# Designing a minibinder against UPF0102 protein EHV23_09580

A tryptophan sits between a glycine and a pair of prolines in one loop of UPF0102 protein EHV23_09580, a target from Burkholderiales. That loop, a neighboring helix and several strands form the site for a 93-residue minibinder.

Target sequence: MAVASPQTPRQRAGQKAERRARSILEQAGLVFIAANVRYKLGEIDLVMREGPIIVFVEVRARASLGWGGAAGSIDGRKQQRIIRAAQLWMQAHCGSHGWPPCRFDVVAFEAGRMNWIQQAF

Starting binder: SKNFERLRAARESVLKAKIREILAEHGKKASGEDAYEKIREEAKDLRIKIQRVKMFILFGPKIPGLSASEAELYEEIRRNAAARGYSLKALSQ

All structures and binding effects here are model predictions, and experiments might show something different. Each trial alters the template, meaning the best design so far, which is replaced only when a variant improves on it. Substituted residues always belong to the binder, and their contact partners to the target.

## Trial 1

Q: Binder Phe59, in helix 3, rests against target Ile83, Ala86, Gln87 and Trp99. Is binding predicted to be better or worse after changing phenylalanine 59 to serine?

A: Much worse, and the model cannot place the variant reliably. A small polar side chain probably leaves this largely hydrophobic pocket unfilled.

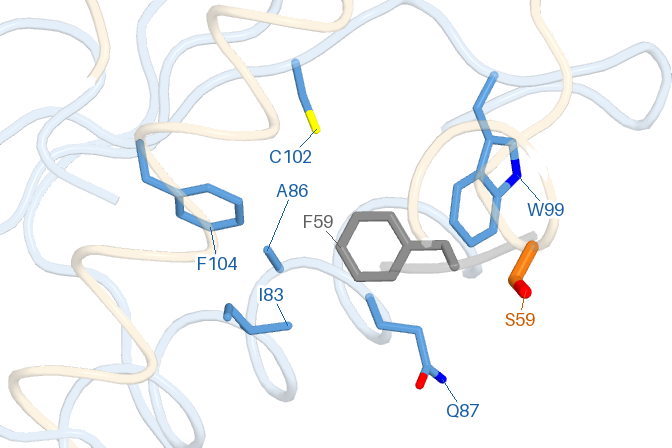
Phenylalanine 59 to serine, overlaid on the template's pose near Ile83 and Trp99, with the old side chain gray, the new one orange and target residues blue. Throughout, dashed lines are the polar contacts of just the one model drawn; only those that persist from model to model count as bonds in the text.

## Trial 2

Q: Does phenylalanine 59 to tyrosine, in the same pocket beside target Ile83 and Trp99, cost any predicted binding?

A: Yes, a great deal, and the pose becomes uncertain. Tyrosine adds only a hydroxyl, so the pocket may lack room or a hydrogen-bond partner for it.

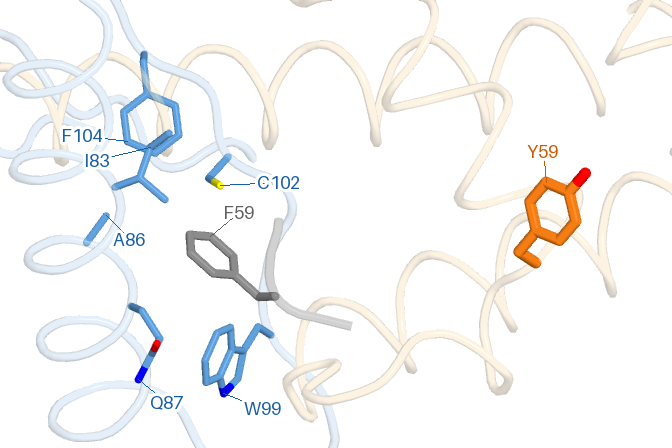
Phenylalanine 59 to tyrosine, overlaid on the template's pose near Ile83, Ala86 and Trp99.

## Trial 3

Q: Binder Ile50, in helix 3, only grazes target Gln119. What is the net predicted effect of isoleucine 50 to tryptophan?

A: A large loss, with no dependable pose. So light a contact does not explain this, though the bulky ring might disturb the binder's own packing.

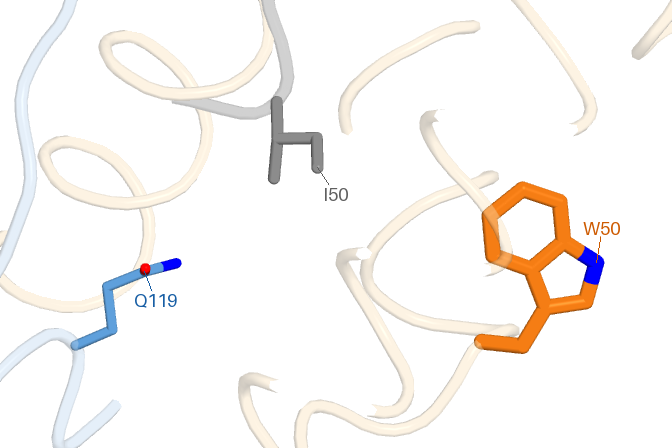
Isoleucine 50 to tryptophan, overlaid on the template's pose beside Gln119.

## Trial 4

Q: Binder Pro64, in a loop, lies against target Ser96 and Trp99 and shares a backbone hydrogen bond with Gly98. Should binding be better or worse after proline 64 to aspartate?

A: Worse, the model suggests, and it settles on no clear pose. Proline probably stiffens the loop and gives Trp99 a nonpolar surface, roles that suit aspartate poorly.

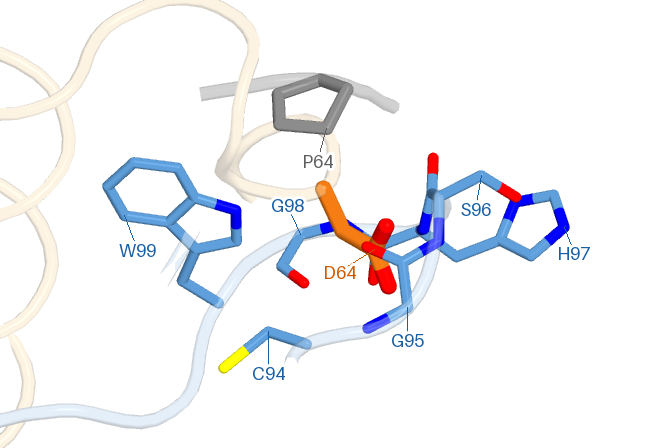
Proline 64 to aspartate, overlaid on the template's pose near Ser96, Gly98 and Trp99.

## Trial 5

Q: Binder Leu58, in helix 3, nestles against target Ile83 and Phe104. Does leucine 58 to lysine cost any modelled binding?

A: Yes, binding is predicted to weaken, and the placement is unreliable. Burying a charged amine between hydrophobic side chains is the likely penalty.

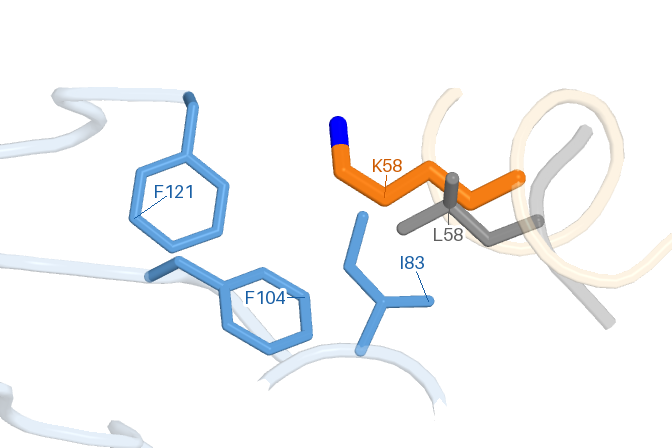
Leucine 58 to lysine, with Ile83, Phe104 and Phe121.

## Trial 6

Q: In binder helix 3, Ile48 contacts target Pro52 and Ile53, and Lys54 hydrogen-bonds to the backbone of target Phe121. What is the net computed effect of isoleucine 48 to valine together with lysine 54 to asparagine?

A: A net gain, so this variant becomes the template. Val48 has no persistent contact, while Asn54 keeps the bond to Phe121.

The binder also shifts. Its Ser1 gains a backbone hydrogen bond with target Ile74, its Phe4 moves from Gly76 and Arg77 to Gln79, and its Arg11 trades a bond with Gln80 for one with the Gln119 backbone. The new seating may explain the gain, but neither substitution can be credited alone.

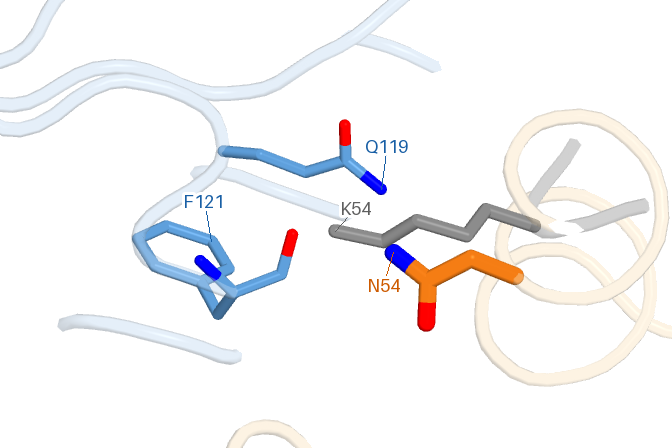
Lysine 54 to asparagine, with Gln119 and Phe121.

## Trial 7

Q: Binder Met55, in helix 3, leans on target Pro101 and Cys102. Is predicted binding better or worse after methionine 55 to alanine?

A: Worse. Ala55 just brushes Cys102. Binder Gln51 and Arg52 pick up contacts with target Arg103 and Pro101, respectively, but these apparently cannot replace methionine's long nonpolar reach.

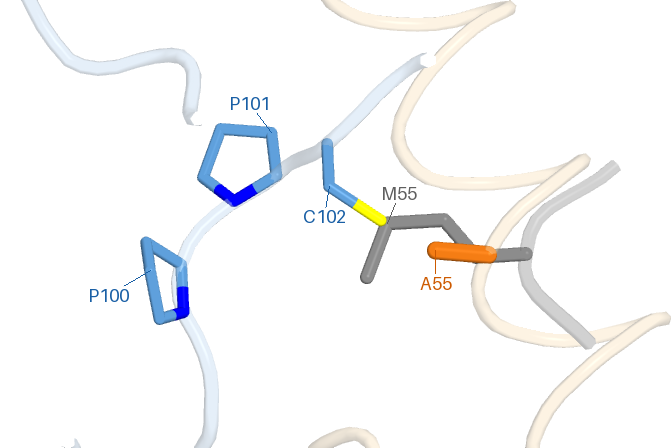
Methionine 55 to alanine, with Pro100, Pro101 and Cys102.

## Trial 8

Q: Binder Phe4, in helix 1, sits against target Gln79 and Phe121. Does phenylalanine 4 to aspartate carry a predicted cost?

A: Yes, some binding is lost in the model. Asp4 hydrogen-bonds to Gln79 and binder Leu58 reaches Phe121, while binder Lys62 stops lying against Gln87. A carboxylate may be unwelcome in this partly nonpolar spot, even with a hydrogen bond available.

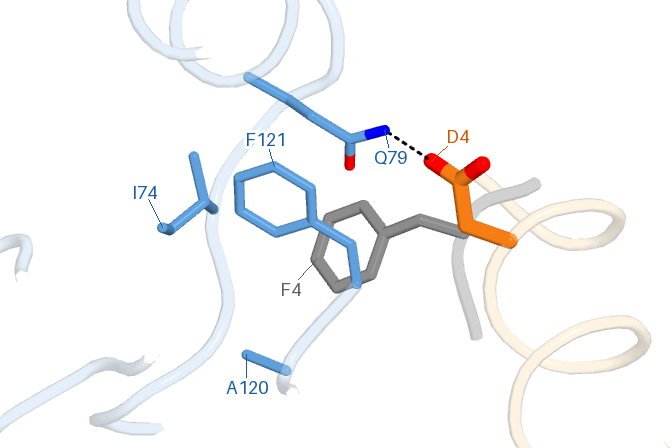
Phenylalanine 4 to aspartate, with Ile74, Gln79, Ala120 and Phe121.

## Trial 9

Q: Binder Asn54 hydrogen-bonds to the backbone of target Phe121. What is the net expected effect of asparagine 54 to aspartate?

A: A large loss, with no trustworthy pose. Lysine and asparagine can both donate a hydrogen bond, whereas aspartate normally cannot. Phe121 also ends the modelled chain, so its terminal carboxylate may repel the new charge.

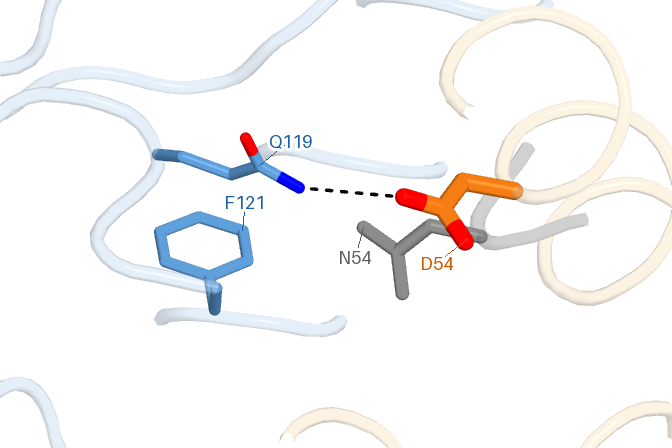
Asparagine 54 to aspartate, with Gln119 and Phe121.

## Trial 10

Q: Binder Phe59 now contacts target Ile83, Ala86, Gln87, Trp99, Cys102 and Phe104. Would modelled binding be better or worse after phenylalanine 59 to leucine?

A: Worse. Leu59 keeps only Gln87 and Trp99. Binder Leu58 gains Phe121, but binder Ser1 loses its bond to Ile74 and Lys62 its packing against Gln87. Taken with serine and tyrosine, this suggests that the pocket selects for phenylalanine's size and shape as well as its nonpolar character.

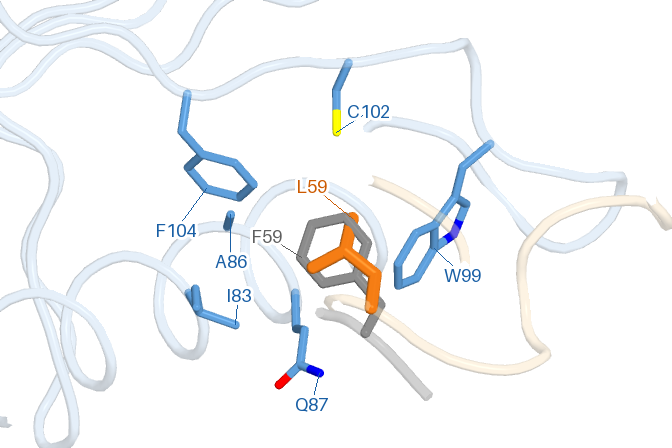
Phenylalanine 59 to leucine, with Ile83, Gln87, Trp99 and Phe104.

## Trial 11

Q: Binder Arg8, in helix 1, lies along target Ala120. Does arginine 8 to serine cost any predicted binding?

A: Yes, it does. Ser8 makes no lasting contact with the target, probably because it is too short to span the gap that arginine crosses.

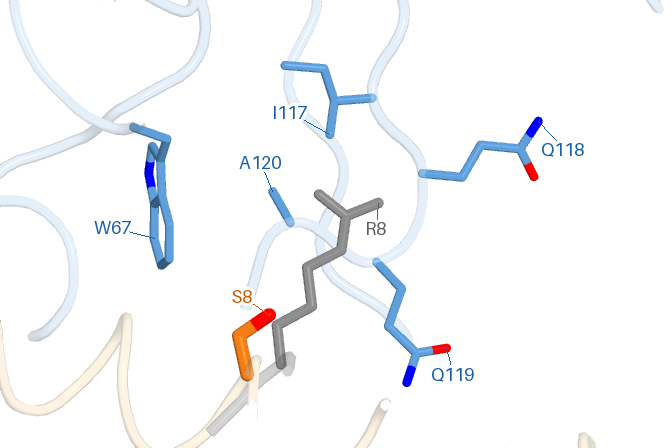
Arginine 8 to serine, with Trp67, Gln119 and Ala120.

## Trial 12

Q: Binder Glu5, in helix 1, only skims target Gly72. What is the net predicted effect of glutamate 5 to alanine?

A: Essentially none, so the template stays. Ala5 has no regular target contact, and binder Lys62 loses its packing against Gln87. In this pose the glutamate seems to contribute little.

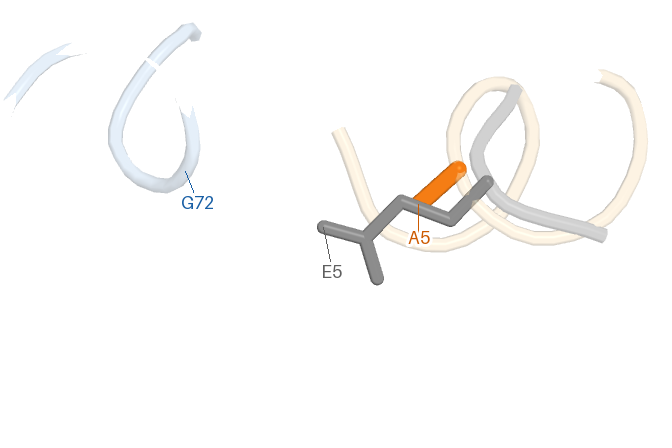
Glutamate 5 to alanine, with Gly72.

## Trial 13

Q: Binder Phe4 still rests on target Gln79 and Phe121. Should binding be better or worse after phenylalanine 4 to alanine?

A: Neither, as it is predicted to be similar, and the template is kept. Ala4 lightly touches Gln79, Ala120 and Phe121, and binder Leu58 gains contact with Phe121. Since the ring appears dispensable here, aspartate's penalty in trial 8 more likely comes from its charge than from its smaller size.

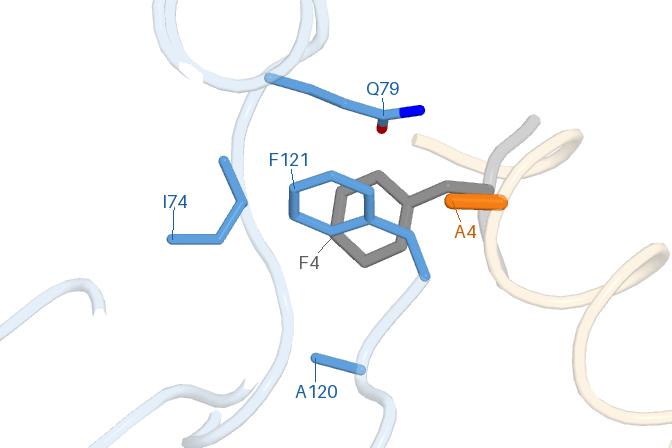
Phenylalanine 4 to alanine, with Gln79, Ala120 and Phe121.

## Trial 14

Q: Binder Gln51, in helix 3, makes only glancing contact with target Ile53, Pro101, Cys102, Arg103 and Gln119. Does glutamine 51 to phenylalanine cost any computed binding?

A: No, it brings a large predicted gain and becomes the template. Phe51 settles against Ile53, Arg103 and Gln119. The ring probably fills space that glutamine occupies loosely, covering the isoleucine and the nonpolar stems of the other two.

Nearby, binder Val48 reaches target Pro101 and binder Arg52 hydrogen-bonds to the Trp99 backbone, although binder Arg47 comes close to the like-charged Arg103.

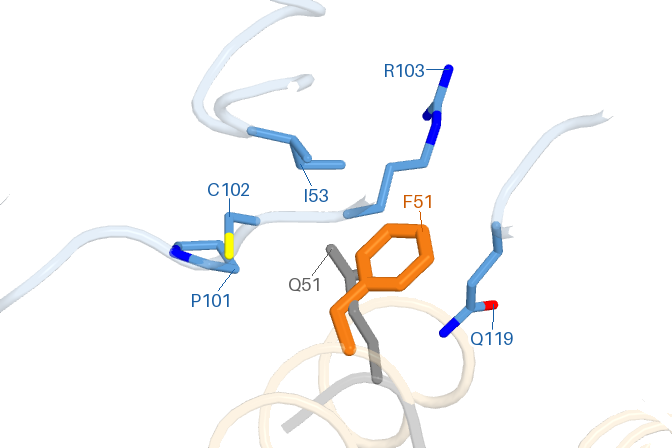
Glutamine 51 to phenylalanine, with Ile53, Arg103 and Gln119.

## Trial 15

Q: Binder Arg47, in helix 3, forms a salt bridge with target Glu50 while lying near target Arg103. What is the net modelled effect of arginine 47 to lysine?

A: A large loss, and the pose is no longer well defined. Charge alone appears insufficient. Arginine's longer reach and forked tip may be needed to engage Glu50 with another positive group so near.

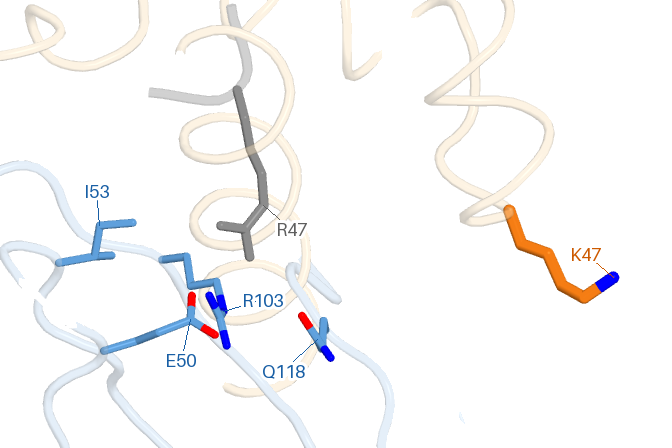
Arginine 47 to lysine, overlaid on the template's pose near Glu50 and Arg103.

## Trial 16

Q: In the current template, binder Glu5 hydrogen-bonds to target Ser73. Is binding expected to be better or worse after glutamate 5 to lysine?

A: Much worse. Lys5 merely brushes Gly68, while binder Met55 gains contact with target Pro100. The lost bond may matter, but alanine is tolerated on the earlier template, so the added positive charge is also a suspect. The contacts alone do not account for so large a drop.

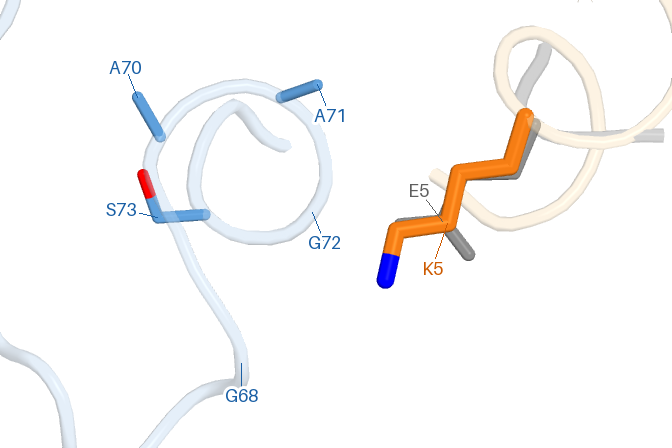
Glutamate 5 to lysine, with Gly68, Gly72 and Ser73.

## Trial 17

Q: Binder Met55 contacts target Trp99, Pro101 and Cys102, and binder Leu58 contacts Ile83 and Phe104. Does methionine 55 to phenylalanine together with leucine 58 to isoleucine cost any predicted binding?

A: Yes, heavily, and no reliable placement emerges. Both positions stay hydrophobic, so shape is the likely problem. The rigid ring, the branching near the backbone, or both could be responsible.

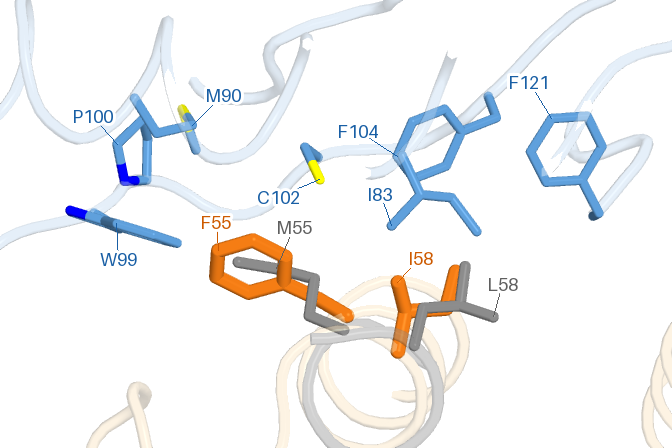
Methionine 55 to phenylalanine and leucine 58 to isoleucine, with Ile83, Trp99, Cys102 and Phe104.

## Trial 18

Q: Binder Ser1, at the start of the chain, hydrogen-bonds through its backbone to the backbone of target Ile74 and to Gln79. What is the net predicted effect of serine 1 to methionine?

A: A net gain, and the variant becomes the template. Met1 loses those bonds and only grazes target Arg77. The pose shifts, carrying binder Phe4 from Gln79, Ile83 and Phe121 onto Gly76, Arg77 and Gln80. Methionine's own contact hardly explains the gain, which may come from this reseating.

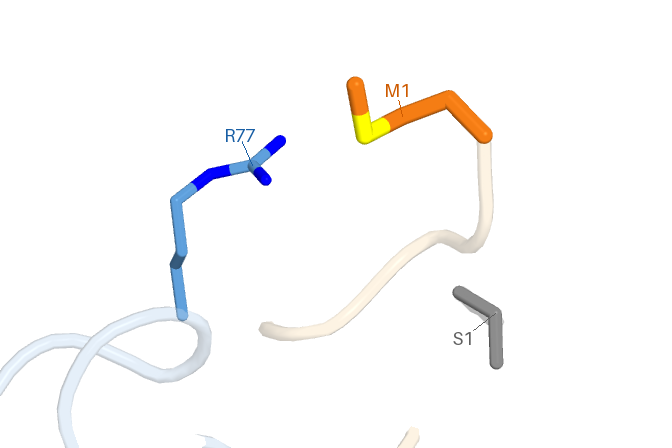
Serine 1 to methionine beside Arg77, with the old binder overlaid on the new pose.

## Trial 19

Q: Binder Ile50 still makes only faint contact with target Gln119. Would predicted binding be better or worse after isoleucine 50 to lysine?

A: Much worse, with an uncertain pose. As with tryptophan, the target contact offers little explanation. Isoleucine may instead help hold the binder in shape.

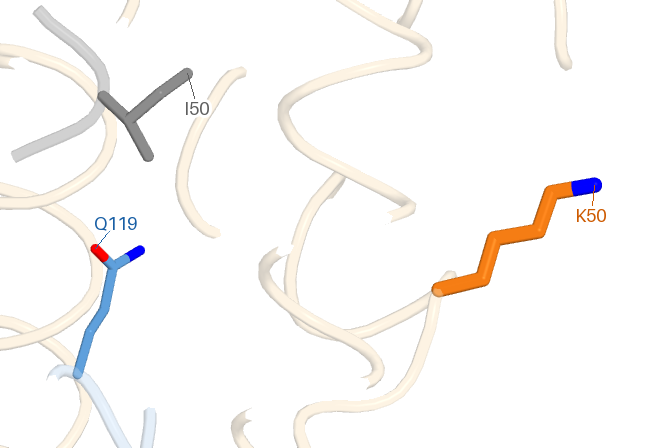
Isoleucine 50 to lysine, overlaid on the template's pose beside Gln119.

## The final design

The best design is the template from trial 18. It carries serine 1 to methionine, isoleucine 48 to valine, glutamine 51 to phenylalanine and lysine 54 to asparagine. It is predicted to bind far better than the starting binder, and its interface is modelled with confidence.

Final binder: MKNFERLRAARESVLKAKIREILAEHGKKASGEDAYEKIREEAKDLRVKIFRVNMFILFGPKIPGLSASEAELYEEIRRNAAARGYSLKALSQ

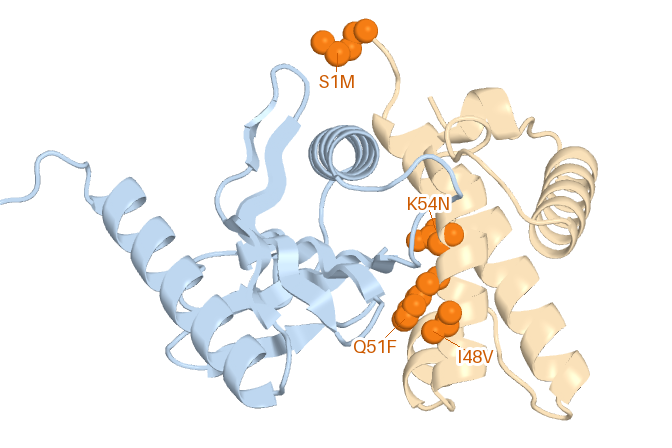
The whole final complex, with the target pale blue, the binder pale orange and side chains that differ from the start as orange spheres.

## What this target wants

The predictions favor a closely fitted nonpolar face on binder helix 3. Phenylalanine at 59 suits the pocket around target Ile83 and Trp99, and phenylalanine at 51, the largest improvement, covers Ile53, Arg103 and Gln119. Methionine at 55 reaches the target's Trp99 to Cys102 stretch, leucine at 58 meets Ile83 and Phe104, and proline at 64 rests on Trp99.

Around that face, the predictions favor arginine at binder position 47 for target Glu50, a hydrogen-bond donor at 54 for the Phe121 backbone, and a long side chain such as arginine at 8. Isoleucine at 50 is worth keeping despite its slight contact. Methionine at 1 and valine at 48, the latter tested only alongside asparagine 54, accompany favorable shifts in pose. Binder positions 4 and 5 each tolerate alanine on the template where it is tried.

The predictions argue against aspartate at binder positions 4, 54 and 64, lysine at 5, 47, 50 and 58, tryptophan at 50, and shortening 55 or 59. Even close relatives, such as tyrosine for phenylalanine at 59, can carry a large predicted cost.